# Building a minibinder against the polymerase subunit PhaE

A tryptophan is the most distinctive residue of this site, a helical surface on the alphaproteobacterial poly(3-hydroxyalkanoate) polymerase subunit PhaE. PhaE partners the catalytic subunit PhaC in making storage polyesters.

Target sequence: MKKNSNKAMAGKLINLRFVVWQFVRIMVQLENSSRARGQKNASTLYSYWRPAWQEIDNRLTETGKSDANAFSDLMMEQEVVLDCRNKTDLNELFRTLENVINQLKAEIKAASGNARVITDLKFERTELETLLRRLRKIGKSENKNTKKI

That residue, Trp21, shares its neighborhood with Val24, Val28, Phe71, Met75, Met76 and Phe123. Charged residues surround this greasy ground: Arg25, Arg35 and Arg116 on one side of the ledger, Asp57, Asp73, Glu77, Asp120 and Glu124 on the other. The binder is an 80-residue, three-helix minibinder.

Starting binder sequence: MEEEEEEVEELKAYIEFMADIFKKKFGGNEEAINDILEIVKYVLEKLEKAEKKGKSPSSLVYLFLIRLAFRYRRFKKKRA

Folding the sequences together gives this model.
Amino acid sequence: MKKNSNKAMAGKLINLRFVVWQFVRIMVQLENSSRARGQKNASTLYSYWRPAWQEIDNRLTETGKSDANAFSDLMMEQEVVLDCRNKTDLNELFRTLENVINQLKAEIKAASGNARVITDLKFERTELETLLRRLRKIGKSENKNTKKI
Amino acid sequence: MEEEEEEVEELKAYIEFMADIFKKKFGGNEEAINDILEIVKYVLEKLEKAEKKGKSPSSLVYLFLIRLAFRYRRFKKKRA
Repeated sequence: MKKNSNKAMAGKLINLRFVVWQFVRIMVQLENSSRARGQKNASTLYSYWRPAWQEIDNRLTETGKSDANAFSDLMMEQEVVLDCRNKTDLNELFRTLENVINQLKAEIKAASGNARVITDLKFERTELETLLRRLRKIGKSENKNTKKI
Repeated sequence: MEEEEEEVEELKAYIEFMADIFKKKFGGNEEAINDILEIVKYVLEKLEKAEKKGKSPSSLVYLFLIRLAFRYRRFKKKRA
């Protein structure tokens, strides 16, 4: 049988850009969602992004052993570029981000009286809301261009 | 591999190890050190209860690491 066509080099559907901490947060949520449903790593998107996740985890571990500045720069300044193969991947990403944002909203309400925790939660929520809006615009653009010629 | 209490103990040790690395960078800045200790206490409390909520204990470590990076970034900005 034919296997993987390597049209992937020319046939990538959607290039998505994430700050590393955003990617980490997404992968954590994908794992937790699968675990909550009683499925271990059943997410198709999690499996597809697993090699990038392993690479980032290795870099975080290596950097975190001795250099707080490099660790913070990796998390906060570096970006990772990933692809969604199809609409199923993209929709799973959207649902994942929506779930994280809703969890953050609930945590903010529950954290009354702790201003520093609330500040961290609001920053995270705002950044992920901005990311989700950007990704949805990209998704709409790709729908108009799918399968022409 | 199935010993959840051993996994939690290892994760606690890692959280404290990472907190120590960042505390050393803050020098004698008590406010920054107290911020790190607050994050540690928050995560350790959640880690003790993670099994009851269907969440992976190791996932809480990554959330801790994200918060640590947020706080260090803010510390650097205040200094600059």

Every structure and every outcome below is a model's computed opinion of the interface, not a laboratory measurement. Each round changed the best design so far, the parent.

1. The first round combined F17Y, S58A and L65V, and the model ranked the result far worse, so the parent stayed. On helix 1, Tyr17 kept Phe17's contact with target Lys65 and added a hydrogen bond to that residue's backbone. On helix 3, Ser58 had only grazed target Glu31, and Ala58 had no lasting contact. Val65 still touched Phe71, as Leu65 had, but valine is smaller and may have filled the space less well. The three mutations cannot be separated.

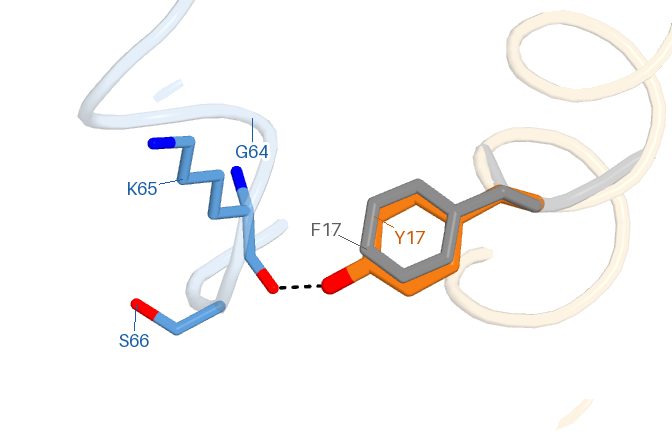
Close-up of F17Y, with the old side chain in gray, the new one in orange and target Gly64, Lys65 and Ser66 in blue. Here and below, any dashes link polar atoms that lie close in one sampled model; only those that persist from model to model count as bonds in the text.

2. K25L, D35Y and A69T came next, and together they made binding less likely, by the model; the parent was kept. Leu25, on helix 1, held the old contact with target Ala68. On helix 2, Asp35 had formed a salt bridge with Arg116, whereas Tyr35 only brushed Val117 and Asp120. On helix 3, Thr69 kept Met76 but exchanged Met75 for Ser72. Losing the negative charge opposite Arg116 is a plausible cost, though not an isolated one.

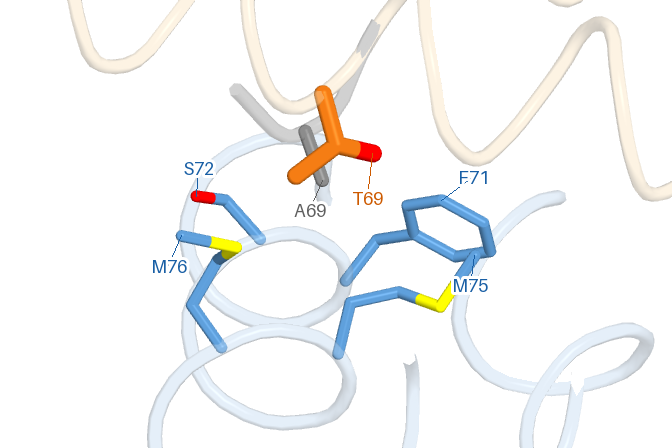
Close-up of A69T with target Phe71, Ser72, Met75 and Met76.

3. With F22P, E31Q and E38R, the predicted effect was negative, and the parent did not change. Phe22 on helix 1 had rested against target Ala68 and Phe71; Pro22 reached neither. On helix 2, Glu31 had lightly touched Arg116 and Glu38 had hydrogen-bonded to Asn114, and both contacts disappeared. Proline lacks an aromatic ring and fits poorly inside a helix, which probably hurt, but the other two mutations may have contributed.

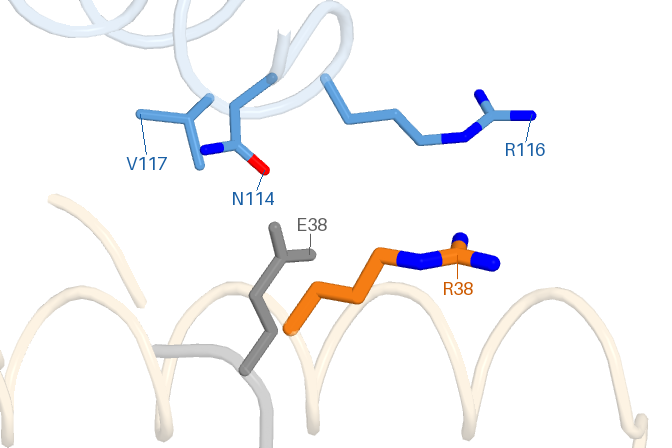
Close-up of E38R with target Asn114, Arg116 and Val117.

4. L65I was tested alone, and it ranked worse in the prediction, leaving the parent in place. Leu65 sits on helix 3 against target Phe71. Ile65 kept that contact and added Met75, so the contact list does not explain the drop. The two side chains are equally greasy and equal in size, which leaves their different branching as a tentative reason.

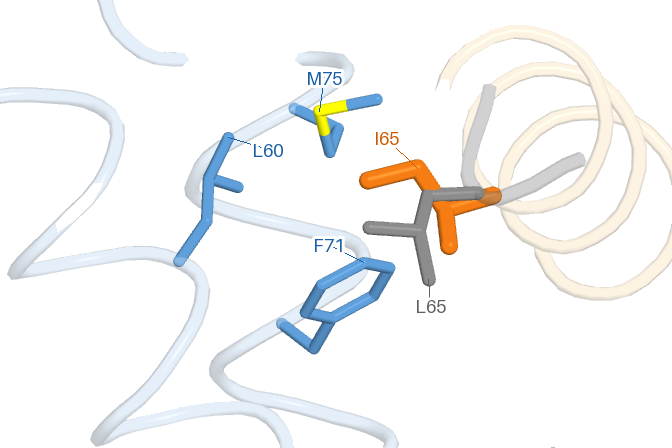
Close-up of L65I with target Leu60, Phe71 and Met75.

5. The trio S56D, A69S and K76M ranked better by the model and became the new parent. Residue 56 lies in the loop before helix 3. Ser56 had touched Arg35 and used its backbone to hydrogen-bond to Asn32; Asp56 made a salt bridge with Arg35, despite sitting near the like-charged target Glu31. On helix 3, Ser69 kept Ala69's contacts with Met75 and Met76, while Met76 of the binder gave up Lys76's salt bridge with Asp73. The new charge pair at Arg35 may have helped, but credit belongs to the trio.

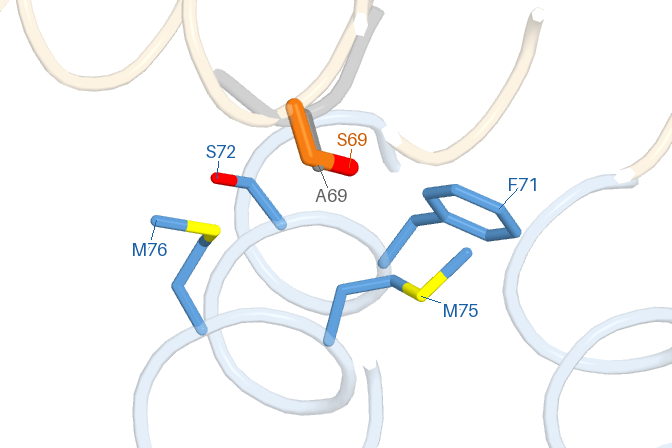
Close-up of A69S with target Phe71, Ser72, Met75 and Met76.

6. F17Y returned, now with Y62K and R74W, and computed binding went down; the parent held. Tyr17 again hydrogen-bonded to the backbone of target Lys65. On helix 3, Tyr62 had lain against Val24, Val28, Trp53 and Asp57, with a hydrogen bond to Asp57. Lys62 replaced that bond with a salt bridge but lost Val24. Trp74 touched Arg116 in place of Arg74's salt bridge with Asp120. Trading an aromatic ring for a charge beside valines and a tryptophan may have been costly, as may the lost charge at 74.

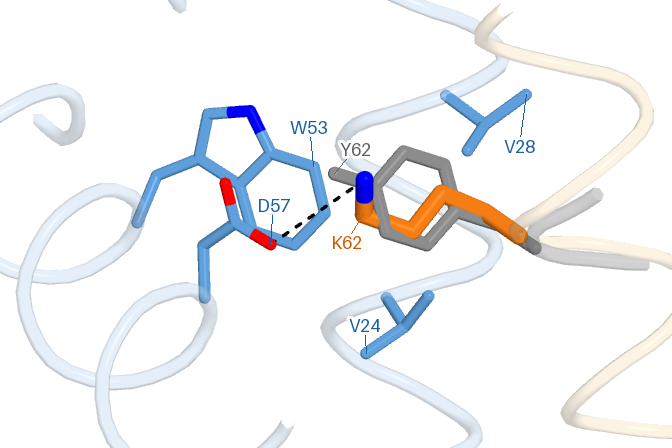
Close-up of Y62K with target Val24, Val28, Trp53 and Asp57.

7. F70M, alone on helix 3, left the prediction about where it was, and the parent was retained. Phe70 had touched target Trp21, Met76, Phe123 and Glu124. Met70 kept Met76 and Phe123, gained Asp120 and let go of Trp21 and Glu124. Both side chains are large and hydrophobic, which may be why the swap was neutral.

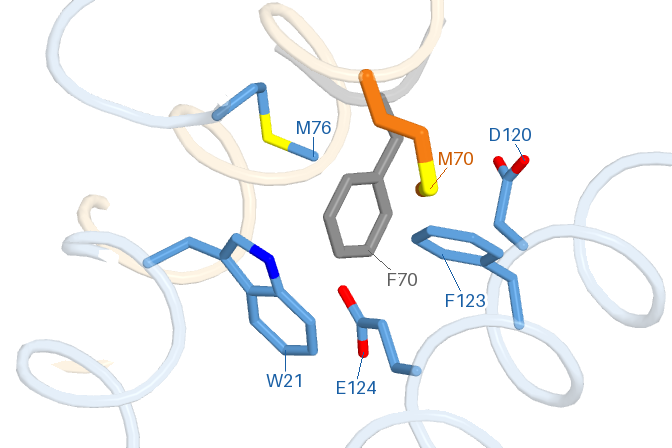
Close-up of F70M with target Trp21, Met76, Asp120, Phe123 and Glu124.

8. L63H, another single mutation on helix 3, was more likely to bind, by the model, and was carried forward as the parent. Leu63 had lain against target Arg25, and His63 did the same. Histidine is polar as well as aromatic, so it may suit a charged arginine better than leucine does. Tyr42, on helix 2, also picked up a hydrogen bond to Glu107, although nothing shows that this caused the gain.

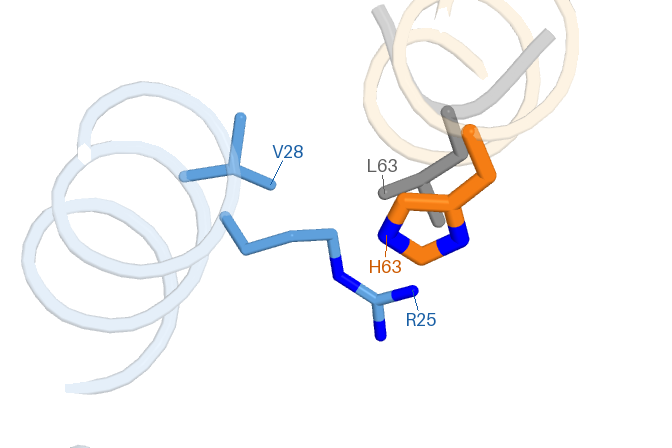
Close-up of L63H with target Arg25 and Val28.

9. R67N, F70M and R73S, all on helix 3, produced no real change in predicted rank, so the parent remained. Arg67 had touched Asp120 and formed a salt bridge with Glu107; Asn67 merely skimmed Asp120 and Glu124. Met70 reached Met76, Asp120, Phe123 and Glu124. Ser73 kept Met76 but lost Arg73's contact with Ser72 and its salt bridge with Glu77. Lys77 of the binder then paired with Glu77, which may have offset some of the lost charge.

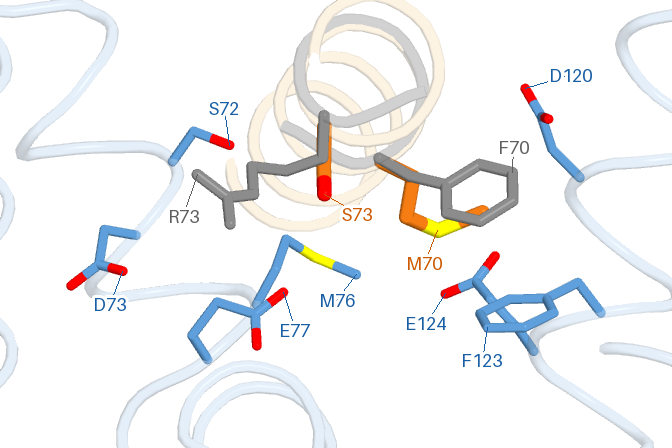
Close-up of F70M and R73S with target Ser72, Asp73, Met76, Glu77, Asp120, Phe123 and Glu124.

10. F70M was tried once more, this time with Y72H and R73K, and the trio ranked better in the model's view, becoming the parent. Met70 touched Met76, Asp120 and Phe123. His72 kept Tyr72's hydrogen bond to Asn69 and contact with Ser72, but no longer reached Ala68. Lys73 formed salt bridges with both Asp73 and Glu77, where Arg73 had paired with Glu77 only. Since F70M alone had been neutral, the gain probably needed at least one of its partners, perhaps through that extra charge pair.

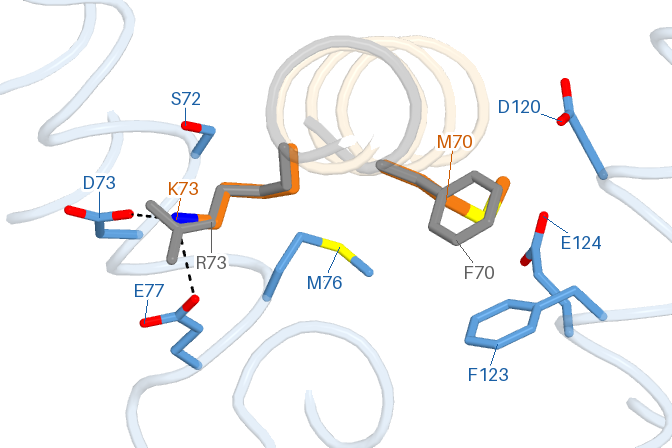
Close-up of R73K and F70M with target Ser72, Asp73, Met76, Glu77, Asp120, Phe123 and Glu124.

11. I15V and E16K on helix 1, with E30P at helix 2, scarcely moved the prediction, and the parent stood. None of the three positions had a lasting target contact before or after. Being away from the interface is the likely reason that even a reversed charge at 16 counted for little.

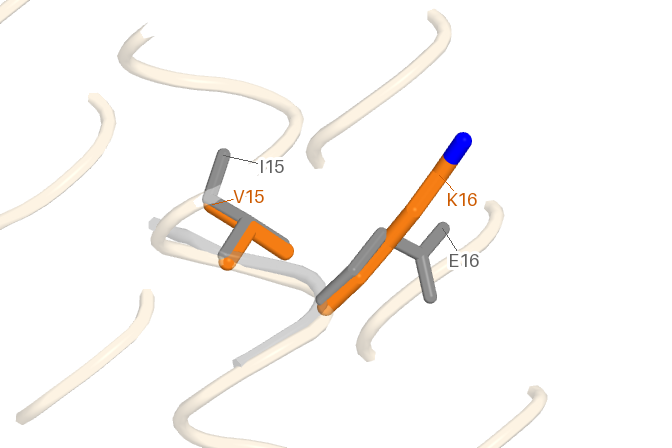
Close-up of I15V and E16K, with no target residue near enough to be drawn.

12. I21L, on helix 1, ranked level with the parent in the prediction and was not adopted. Ile21 had sat against target Ser66 and Ala68; Leu21 kept both and added Gly64. The two residues match in size and greasiness, which fits the flat result.

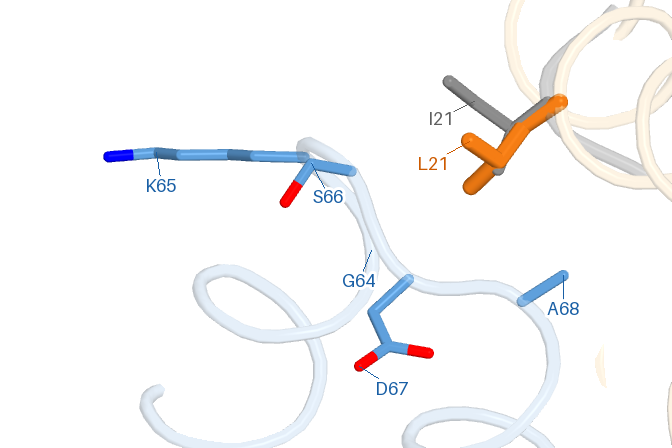
Close-up of I21L with target Gly64, Lys65, Ser66, Asp67 and Ala68.

13. D35E, on helix 2, gave computed binding much like the parent's, and the parent was kept. Glu35 preserved Asp35's salt bridge with target Arg116 and lay against it as well. The charge was unchanged, so a small effect is unsurprising.

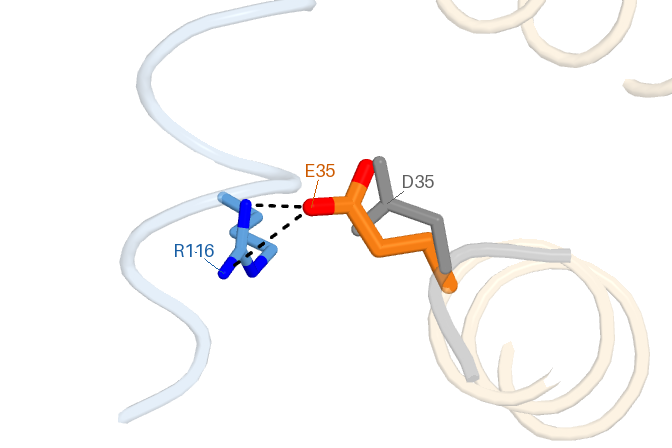
Close-up of D35E with target Arg116.

14. S59D, L65S and I66L, all on helix 3, ranked far worse by the model, and the parent was unaffected. Asp59 hydrogen-bonded to target Asn32 and touched Val28, both only grazed by Ser59. Ser65 still met Phe71. Leu66 held Trp21 and Met75 and gained Glu124, but lost Ile66's contacts with Val24 and Arg25. Small, polar serine is a poor match for Phe71, a likely part of the loss, though the round does not isolate it.

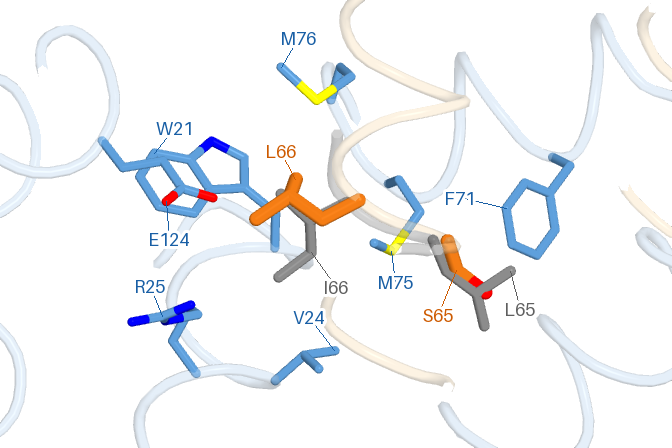
Close-up of I66L and L65S with target Trp21, Val24, Arg25, Phe71, Met75, Met76 and Glu124.

15. R71K, a lone mutation on helix 3, was less likely to bind, by the model, so the parent carried on. Lys71 retained Arg71's salt bridge with target Asp120 and was no longer crowded by the like-charged Arg116. The contacts therefore do not account for the decline; arginine's larger charged group may matter here.

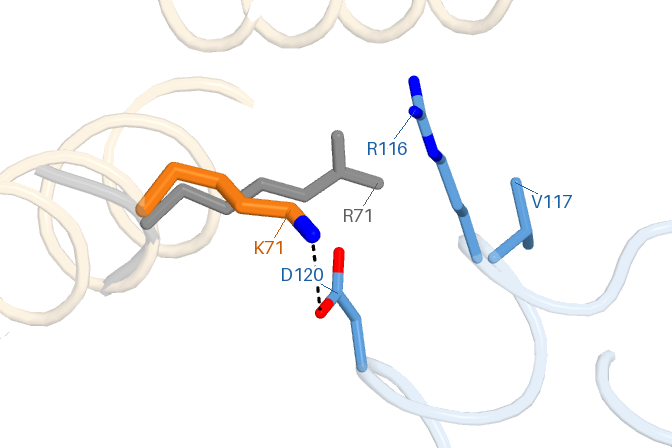
Close-up of R71K with target Arg116, Val117 and Asp120.

16. F22Y, D56E and R71K together had a strongly negative predicted effect, and the parent was retained. Tyr22 kept target Ala68, with hydrogen bonds to its backbone and to Ser72, but lost Phe71. Glu56 preserved the salt bridge with Arg35 and added Asn32; Lys71 still paired with Asp120. R71K had already ranked worse alone, and the added polarity of Tyr22 near Phe71 may have deepened the loss.

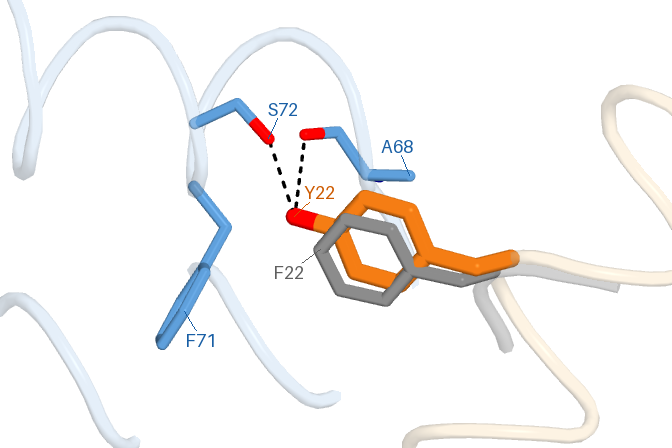
Close-up of F22Y with target Ala68, Phe71 and Ser72.

17. Y62F, on helix 3, came out about even with the parent in the prediction, and the parent stayed. Phe62 kept Tyr62's contacts with target Val24, Val28 and Trp53 while losing the hydrogen bond to Asp57. The aromatic ring seems to matter more here than the hydroxyl.

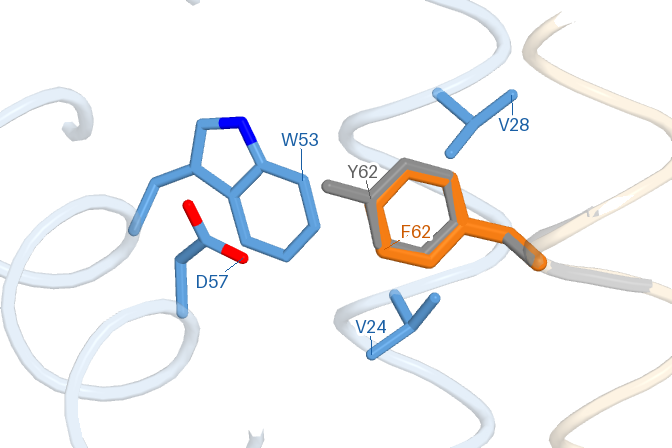
Close-up of Y62F with target Val24, Val28, Trp53 and Asp57.

18. D35N, on helix 2, also made little difference to computed binding, and the parent was not replaced. Asn35 touched target Arg116 without Asp35's salt bridge. That charge pair therefore appears to add little by itself, perhaps because Glu38 also pairs with Arg116.

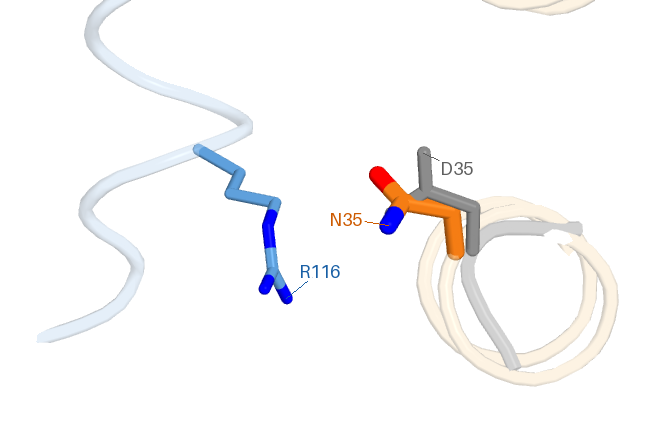
Close-up of D35N with target Arg116.

The best design overall was the parent from round 10, predicted to rank far better than the start. It carries S56D, L63H, A69S, F70M, Y72H, R73K and K76M.

Final binder sequence: MEEEEEEVEELKAYIEFMADIFKKKFGGNEEAINDILEIVKYVLEKLEKAEKKGKDPSSLVYHFLIRLSMRHKRFMKKRA

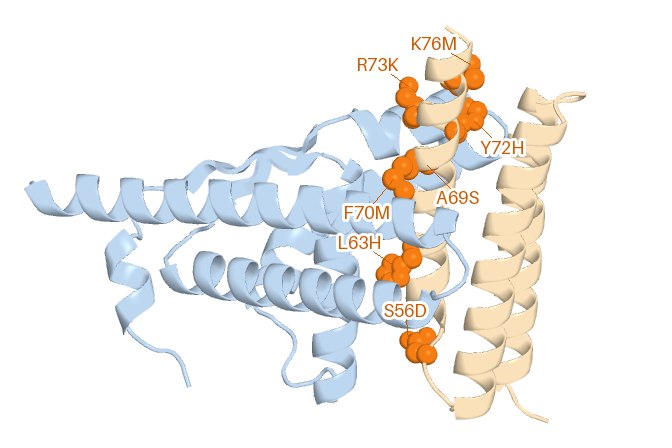
The whole final complex, with the target in pale blue, the binder in pale orange and the side chains that differ from the start as orange spheres.

What this target wants, as far as the predictions favor anything, is a greasy core on helices 1 and 3 with charges matched around it. Leucine at 65 is the clearest preference: isoleucine alone ranked worse, and valine and serine appeared only in groups that fell far. Phenylalanine at 22 looks worth keeping against Phe71, though proline and tyrosine were never tested there alone. Position 62 wants an aromatic ring, with or without its hydroxyl, and lysine there is doubtful. Methionine and phenylalanine serve equally at 70, as do leucine and isoleucine at 21.

Around that core, histidine at 63 is favored beside Arg25, and arginine at 71 over lysine near Asp120. Aspartate at 56, facing Arg35, and lysine at 73, facing Asp73 and Glu77, both arrived in successful groups, so their own shares are unproven. Position 35 tolerates aspartate, glutamate or asparagine. The predictions advise against shrinking or reshaping Leu65, and they urge caution about putting polar groups against Phe71 or assuming that a preserved contact means preserved binding.